# Substitutions in a nanobody against a Lentzea protein

The target is a transcriptional activator domain-containing protein from Lentzea.

Target sequence: MCEAEITEVRARYVHNLLALGELRLVTADPVQAWRLADRALRLEPFEPRGHRLALAAALRARNPQRTAETRARVLDSLRQLGVRPDPATEILLRQSVSS

Starting nanobody, numbered sequentially along the chain: EVQLQASGGGLVQAGGSLRLSCAASGRISSTYVMAWFRQAPGKEREFVTAIVWSSGVTSYTDSVKGRFTISRDNAKNTVYLEMNSLKPEDTAVYYCATVDIYGADNILRPEEYKYWGQGTQVTVSS

Predicted structure:
């Protein structure tokens, strides 16, 4: 399998993890939503959709330690890229501080 | 602002089929859930089905699984509900609704939804 095909397979798997995680988030299962986001981010650490899902899931689970860990992970990823968060991610980051 | 227009209701005999449409005007974020609810006379509004806009992942209430199919058309900002093998118990006003996934804890609950369309009547005669 060439590098382009491996990248495509990984991207599709990450997409599926995030899609399932988003459904779990809105069906009152934020713990599993977080676990699916965590798995996605282990494969694609810089994926903004994964950052948002992980933050939202941690917040909704009302888990302060996991929220802080997730916030730190997301901020570290943004720092490594040298970028600012998109507006949706920024909102979730702000919410993660006040929890 | 999102405005929703539900259409396609009508009178059909048991065992028949109908296709409902819900057209959205305004900008739909990729993180929105589009859902169908229904309300029979004297009953509370109940969840039927939903689709997550970006992923196409769907959820169905048990009583419609295998008979109803939700789908989306991104180009037309429209969701569809294909209803097959209709039963008199499916008689209701059908509503479409939408909410951002980050603004909803449980998409089964109608109070979670921010924008609602006008209903379209579905009547299934025995």
């Amino acid at each position: 399998m060439c590098e382009a095909e491996i990248t495509e397979v990984r991207a599709r798997y990450v997409h599926n993890l995030l899609a399932l995680g988003e459904l779990r988030l809105v069906t009152a299962d934020p713990v599993q939503a977080w676990r699916l986001a965590d798995r996605a981010l282990r494969l694609e650490p810089f994926e903004p959709r994964g950052h948002r899902l992980a933050l939202a899931a941690a917040l909704r689970a009302r888990n302060p330690q996991r929220t802080a860990e997730t916030r730190a992970r997301v901020l570290d990823s943004l720092r490594q890229l040298g970028v600012r968060p998109d507006p949706a991610t920024e909102i979730l980051l702000r919410q993660s501080v006040s929890s | 602002e999102v405005q929703l227009q539900a259409s396609g209701g009508g009178l059909v005999q048991a065992g028949g089929s109908l296709r409902l449409s819900c057209a959205a005007s305004g900008r739909i974020s990729s993180t929105y859930v589009m859902a169908w609810f229904r309300q029979a006379p004297g009953k509370e509004r109940e969840f039927v089905t939903a689709i997550v806009w970006s992923s196409g992942v769907t959820s169905y209430t048990d009583s419609v699984k295998g008979r109803f199919t939700i789908s989306r058309d991104n180009a037309k900002n429209t969701v569809y509900l294909e209803m097959n093998s209709l039963k008199p118990e499916d008689t209701a006003v059908y509503y479409c609704a939408t909410v951002d996934i980050y603004g909803a804890d449980n998409i089964l609950r109608p109070e979670e939804y921010k924008y609602w369309g006008q209903g379209t009547q579905v009547t299934v005669s025995s």

All structures and effects on binding described here come from computation, and none has been measured in an experiment.

## Variant 1

Q: With the starting nanobody as the template, what does Tyr102Val/Asp105Val/Ile107Phe in CDR3 do?

A: Predicted affinity decreases sharply. In the template, Tyr102 lies against the target's helical residues Leu25, Arg52 and Ala56, Asp105 forms a salt bridge with target Arg60, and Ile107 rests on target Val26 and Thr27. The variant cannot be placed reliably on the target. The lost ring, the lost charge and the added bulk at 107 could each contribute.

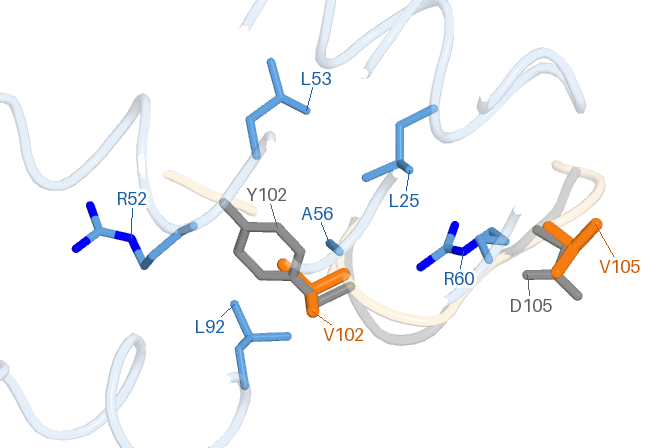
Tyr102Val and Asp105Val laid onto the template's pose near target Leu25, Arg52 and Arg60, with old side chains gray, new ones orange and target residues blue. Here and below, any dashes link polar atoms that lie close in one sampled model; the discussion ignores those that don't recur across predictions.

## Variant 2

Q: What happens with Tyr102Phe alone?

A: The substitution is predicted to weaken binding. Phenylalanine keeps the ring that meets target Leu25, Arg52 and Ala56 and lacks only the hydroxyl. That suggests the hydroxyl is useful, although the modelled complex is too uncertain to show how.

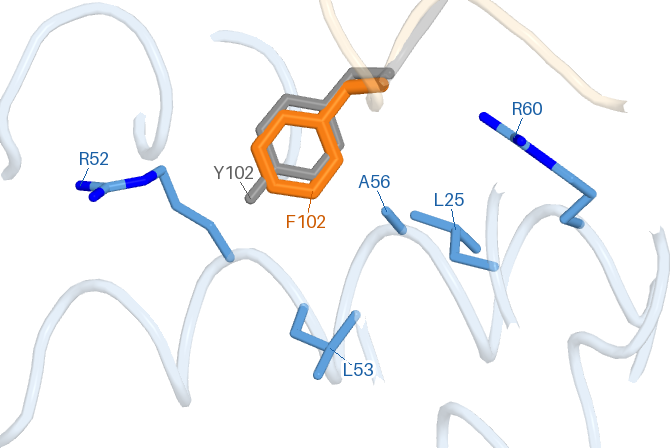
Tyr102Phe beside target Leu25, Arg52, Ala56 and Arg60.

## Variant 3

Q: How does Val57Phe in CDR2 fare?

A: Predicted affinity decreases, so the starting design remains the template. Its Val57 sits against Ala19 and Leu23 on a target helix. A phenyl ring is also hydrophobic but may be too large for that spot; there is no dependable structure of the variant to confirm this.

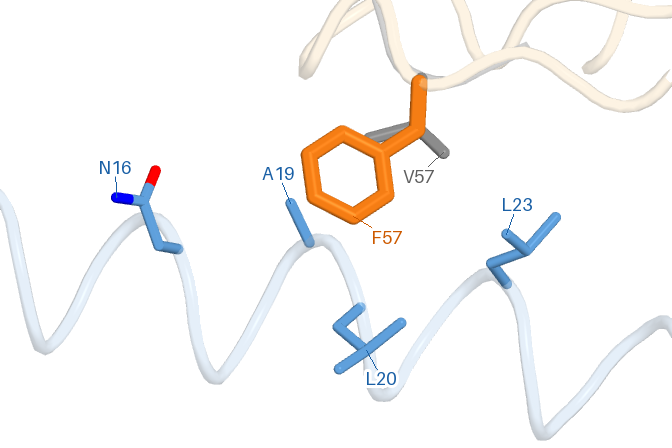
Val57Phe near target Asn16, Ala19, Leu20 and Leu23.

## Variant 4

Q: What should we expect from Tyr32Leu in CDR1?

A: Predicted affinity increases, and this variant becomes the template. Neither tyrosine nor leucine at 32 keeps a lasting contact with the target. Elsewhere, binder Tyr102 gains a hydrogen bond to target Arg52, while the backbone of binder Ile101 loses its bond to target Arg60. The effect is presumably indirect, perhaps through the way CDR3 settles.

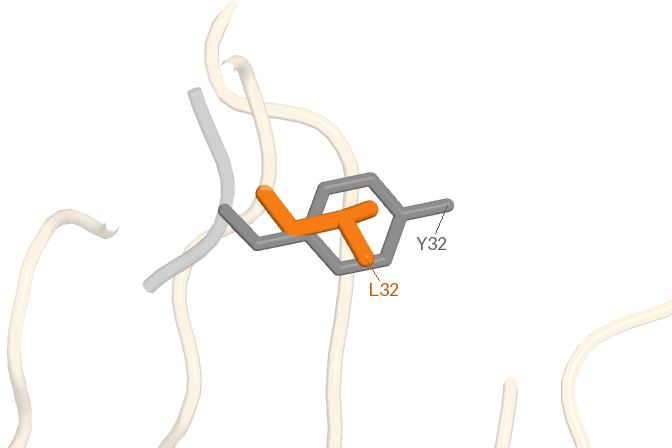
Tyr32Leu, with no target residue close enough to be drawn.

## Variant 5

Q: Where does Tyr102Ile/Ala104Leu/Asp105Tyr take the design?

A: It is predicted to weaken binding greatly. The template's Tyr102, now also touching target Leu92, joins Ala104 in holding target Arg60 through backbone hydrogen bonds, and Asp105 supplies the opposing charge. No trustworthy binding mode emerges for the variant. Disruption around that arginine is plausible, but no single substitution can be blamed.

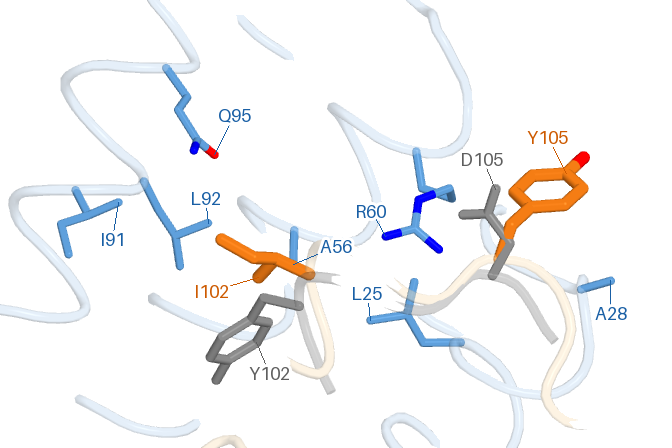
Tyr102Ile and Asp105Tyr among target Leu25, Ala28, Arg60 and Leu92.

## Variant 6

Q: What does Ala104Gln do on its own?

A: There is a large decrease in predicted affinity. Binder Ala104 bonds to target Arg60 through its backbone, which glutamine could in principle do as well, yet the variant finds no well-defined position on the target. A longer side chain may fit poorly in this part of CDR3.

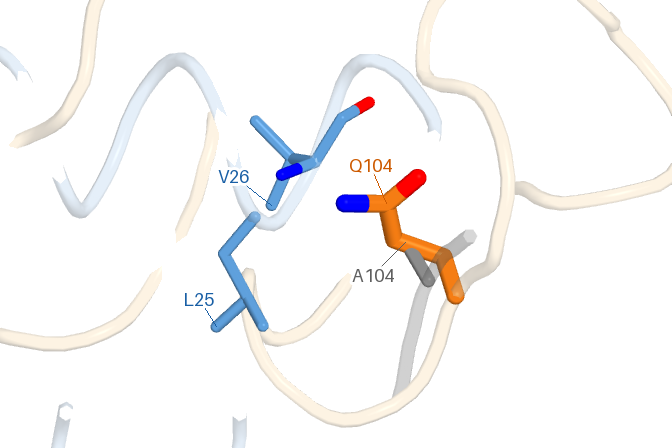
Ala104Gln laid onto the template's pose, next to target Leu25 and Val26.

## Variant 7

Q: And Val52Ile, in CDR2?

A: This substitution is predicted to strengthen binding, and it joins Tyr32Leu in the template. The binder's valine only grazes target Glu22, whereas isoleucine settles against both Glu22 and Leu23. The extra carbon appears to fill a small gap along the target helix while keeping the branched, nonpolar character of the side chain.

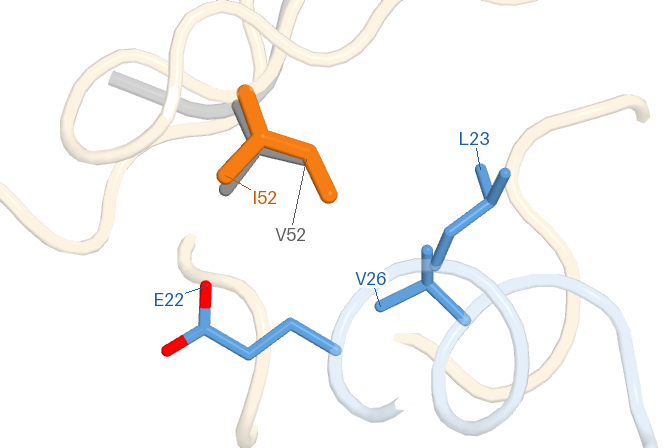
Val52Ile with target Glu22, Leu23 and Val26.

## Variant 8

Q: What follows from Tyr102Ala?

A: Predicted affinity decreases steeply. The binder's tyrosine spans target Leu25, Arg52, Ala56 and Leu92 and hydrogen-bonds to Arg52. A methyl group can offer neither that reach nor a polar tip. The variant's placement is unresolved, but this isolated change argues that the tyrosine side chain is an anchor.

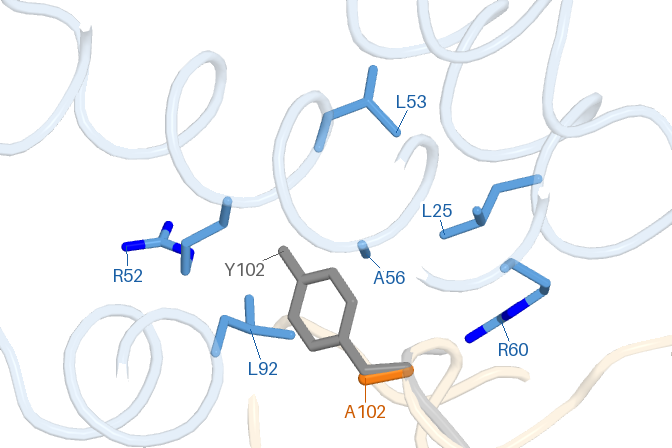
Tyr102Ala laid onto the template's pose, amid target Leu25, Arg52, Ala56 and Leu92.

## Variant 9

Q: How does the template respond to Ser59Gly/Ile101Leu/Tyr102Phe?

A: Together these are predicted to weaken binding considerably. Beforehand, Ser59 in CDR2 brushes target Leu23, and Ile101 in CDR3 leans on target Glu22 and Val26. The new contacts cannot be read with confidence. Tyr102Phe is already unfavorable alone in variant 2, and a reshaped side chain at 101 or a looser backbone at 59 may add to the cost.

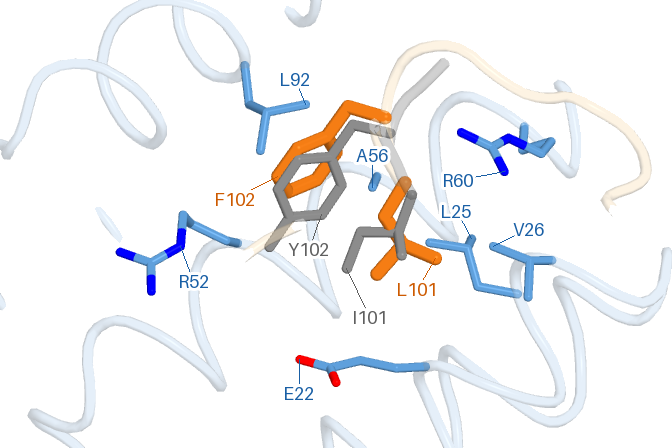
Ile101Leu and Tyr102Phe laid onto the template's pose, near target Glu22, Val26 and Arg52.

## Variant 10

Q: What is the effect of Ala104Lys?

A: Predicted affinity decreases markedly. The backbone hydrogen bond from binder position 104 to target Arg60 survives, so the contacts do not explain the result. A positive charge near arginine could be unwelcome, but neutral glutamine also does badly here, making size the more economical explanation.

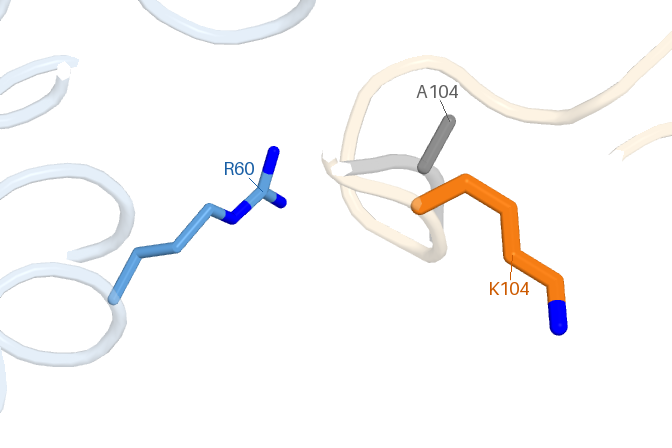
Ala104Lys beside target Arg60.

## Variant 11

Q: What does Tyr102Phe do now that the template carries Leu32 and Ile52?

A: Once again it is predicted to weaken binding. Phenylalanine still touches target Leu25 and Ala56 and keeps the backbone bond to Arg60. It loses the hydrogen bond to target Arg52, along with close contact with that residue and Leu92. The hydroxyl seems both to provide a polar link and to help seat the ring.

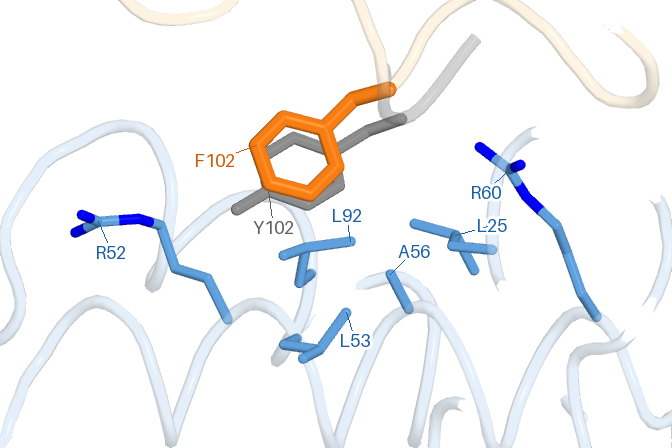
Tyr102Phe with target Leu25, Arg52, Ala56 and Leu92.

## Variant 12

Q: And if the substitution is Tyr102Met?

A: Predicted affinity decreases greatly. Methionine retains the same target partners as phenylalanine, namely Leu25, Ala56 and Arg60, and likewise gives up Arg52 and Leu92. Since the penalty is larger, a flat, rigid ring probably fills this site between helices better than a flexible chain does.

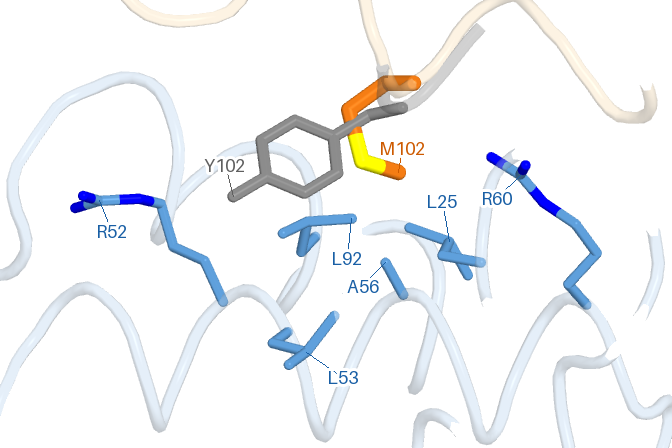
Tyr102Met with target Leu25, Arg52, Ala56 and Arg60.

## Variant 13

Q: What comes of Thr31Ser/Ser55Gly/Leu108Tyr, one substitution in each CDR?

A: Predicted affinity increases, and all three enter the template. Position 31 has no persistent target contact before or after. Ser55 rests on target Ala19, whereas Gly55 only skims His15, Ala19, Glu22 and Arg49. Tyr108 reaches target Thr27, which leucine does not steadily do, and binder Asn106 gains a main-chain hydrogen bond with the backbone of target Val26. The added CDR3 contacts are a plausible cause, though no substitution is tested separately.

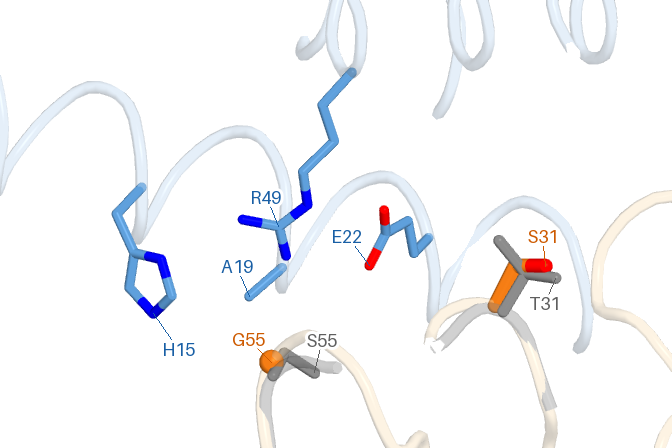
Ser55Gly and Thr31Ser, with target His15, Ala19, Glu22 and Arg49.

## Variant 14

Q: What do we get from Ile52Lys?

A: The substitution is predicted to weaken binding severely. Lysine forms a salt bridge with target Glu22, but it gives up isoleucine's snug fit against Glu22 and Leu23 and brings its charge close to target Arg49. Binder Ser54 also loses its hydrogen bond to target Glu22, and binder Val57 comes off target Ala19. The new ion pair apparently cannot pay for the repulsion and the disturbed CDR2 contacts.

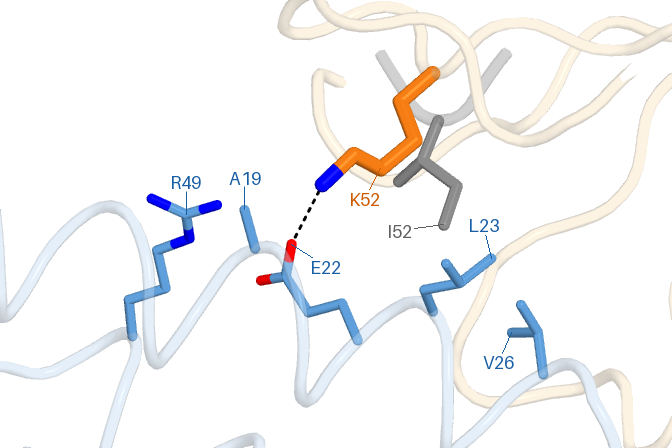
Ile52Lys near target Ala19, Glu22, Leu23 and Arg49.

## Variant 15

Q: How does Ala104Gln behave on the present template?

A: As before, predicted affinity decreases sharply. Glutamine keeps the backbone bond to target Arg60 and adds contact with target Val26, but binder Tyr102 loses its hydrogen bond to target Arg52. Accommodating the larger residue may shift the loop and its anchoring tyrosine, so a local gain can be a net loss.

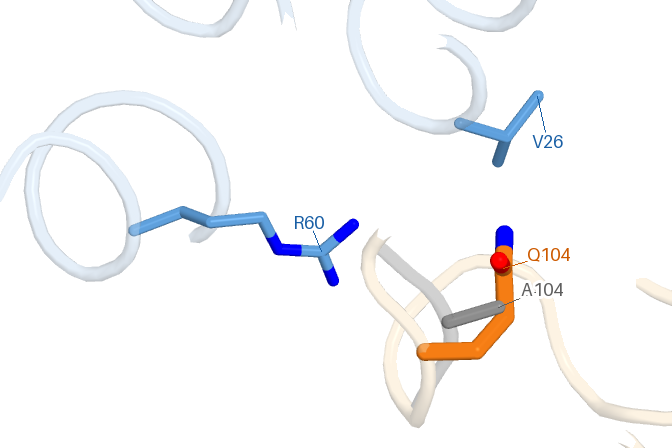
Ala104Gln with target Val26 and Arg60.

## Variant 16

Q: What about Ala104Gly?

A: Glycine is predicted to weaken binding, though less than glutamine or lysine. The backbone bond to target Arg60 remains, while the hydrogen bond between binder Tyr102 and target Arg52 again disappears. Glycine adds no bulk, so flexibility is the likelier cause. Alanine may be small enough to fit while still restraining the loop.

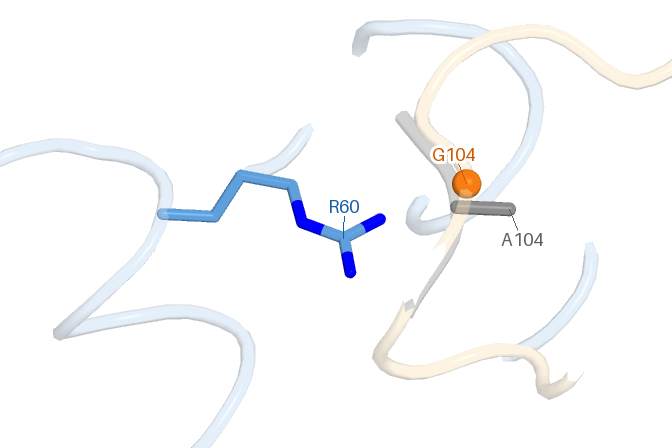
Ala104Gly next to target Arg60.

## Variant 17

Q: How does Ile52Leu/Ser54Asn/Ile101Arg compare with the template?

A: Its predicted affinity decreases by a wide margin. Leu52 keeps contact with target Glu22 but loses Leu23, and Asn54 lacks serine's hydrogen bond to Glu22. Arg101 gains a salt bridge to target Glu22 in place of isoleucine's fit against Glu22 and Val26 and its backbone bond to Arg60, which is present again in this template. Binder Tyr102 also lets go of target Arg52. The causes cannot be separated, but as in variant 14, charge pairing seems a poor exchange for close packing.

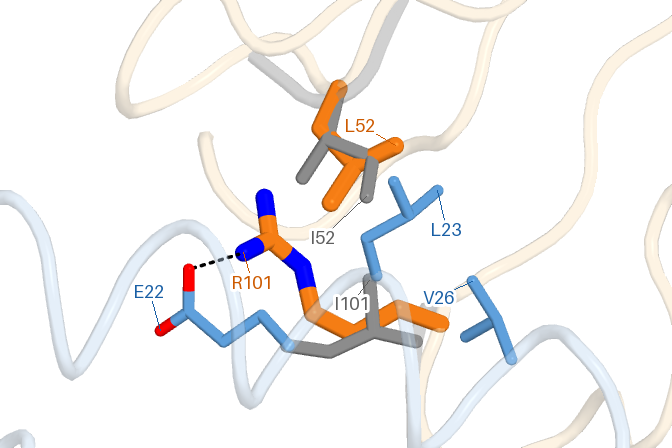
Ile101Arg and Ile52Leu around target Glu22, Leu23 and Val26.

## Variant 18

Q: What is the result of Gly55Ser/Asp105Asn/Arg109Glu?

A: Predicted affinity is essentially unchanged, and the template is kept. Ser55 regains contact with target Ala19. Asn105 preserves the backbone pairing with target Ala28 and still lies against Arg60, with a hydrogen bond replacing the salt bridge. Position 109 in CDR3 has no stable target partner in either form. The charge at 105 may therefore be dispensable, unless the other substitutions offset its loss.

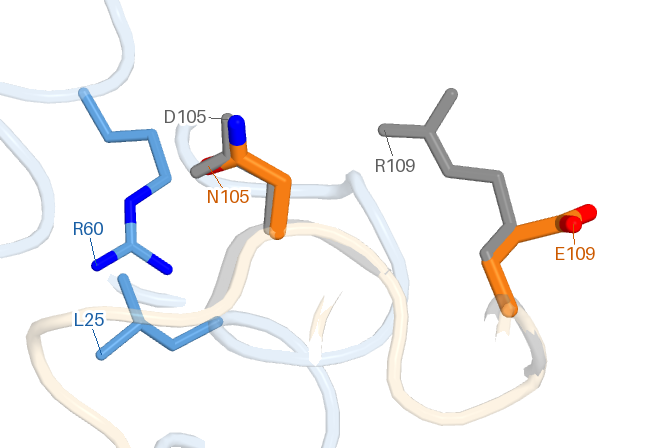
Asp105Asn and Arg109Glu, with target Leu25 and Arg60.

## Variant 19

Q: What does Gly55Ala/Ile101Tyr/Ala104Val do?

A: The combination is predicted to weaken binding substantially. Ala55 meets target Ala19, Tyr101 stays against target Glu22 and Val26 while hydrogen-bonding to Glu22, and Val104 adds contact with Val26. However, position 101 loses its backbone bond to target Arg60, and binder Tyr102 parts from target Leu25. Extra bulk on either side of Tyr102 may displace it, though the individual effects are unknown.

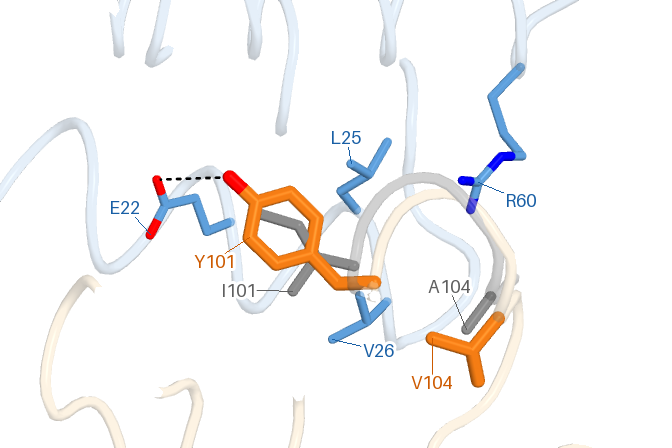
Ile101Tyr and Ala104Val near target Glu22, Leu25, Val26 and Arg60.

## What the target wants from a binder

The best design is variant 13, which carries Thr31Ser/Tyr32Leu/Val52Ile/Ser55Gly/Leu108Tyr. Its predicted affinity is far higher than that of the starting nanobody, and its interface is modelled with moderate confidence.

Final sequence: EVQLQASGGGLVQAGGSLRLSCAASGRISSSLVMAWFRQAPGKEREFVTAIIWSGGVTSYTDSVKGRFTISRDNAKNTVYLEMNSLKPEDTAVYYCATVDIYGADNIYRPEEYKYWGQGTQVTVSS

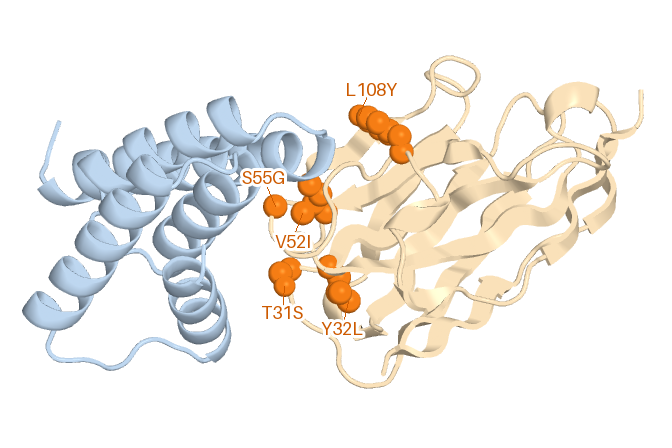
The final complex, with the target pale blue, the binder pale orange and side chains that differ from the start as orange spheres.

The predictions favor a CDR3 built around Tyr102, whose ring and hydroxyl suit the site formed by target Leu25, Arg52, Ala56 and Leu92. It is best flanked by Ile101 and a small Ala104, and the backbones of all three bond to target Arg60. Binder position 105 engages that arginine too, as aspartate or possibly asparagine. Further along, binder Asn106 and Ile107 pair with the backbone of target Val26, while Ile107 and Tyr108 cover target Thr27.

In CDR2, the predictions favor branched, nonpolar Ile52 and Val57 against the target helix bearing Ala19, Glu22 and Leu23, with binder Ser54 hydrogen-bonding to Glu22. Leucine is preferred to tyrosine at binder position 32, even without direct contact.

They disfavor replacing binder Tyr102, putting either glycine or a long side chain at 104, placing phenylalanine at 57, and trading nonpolar packing for a positive charge aimed at target Glu22.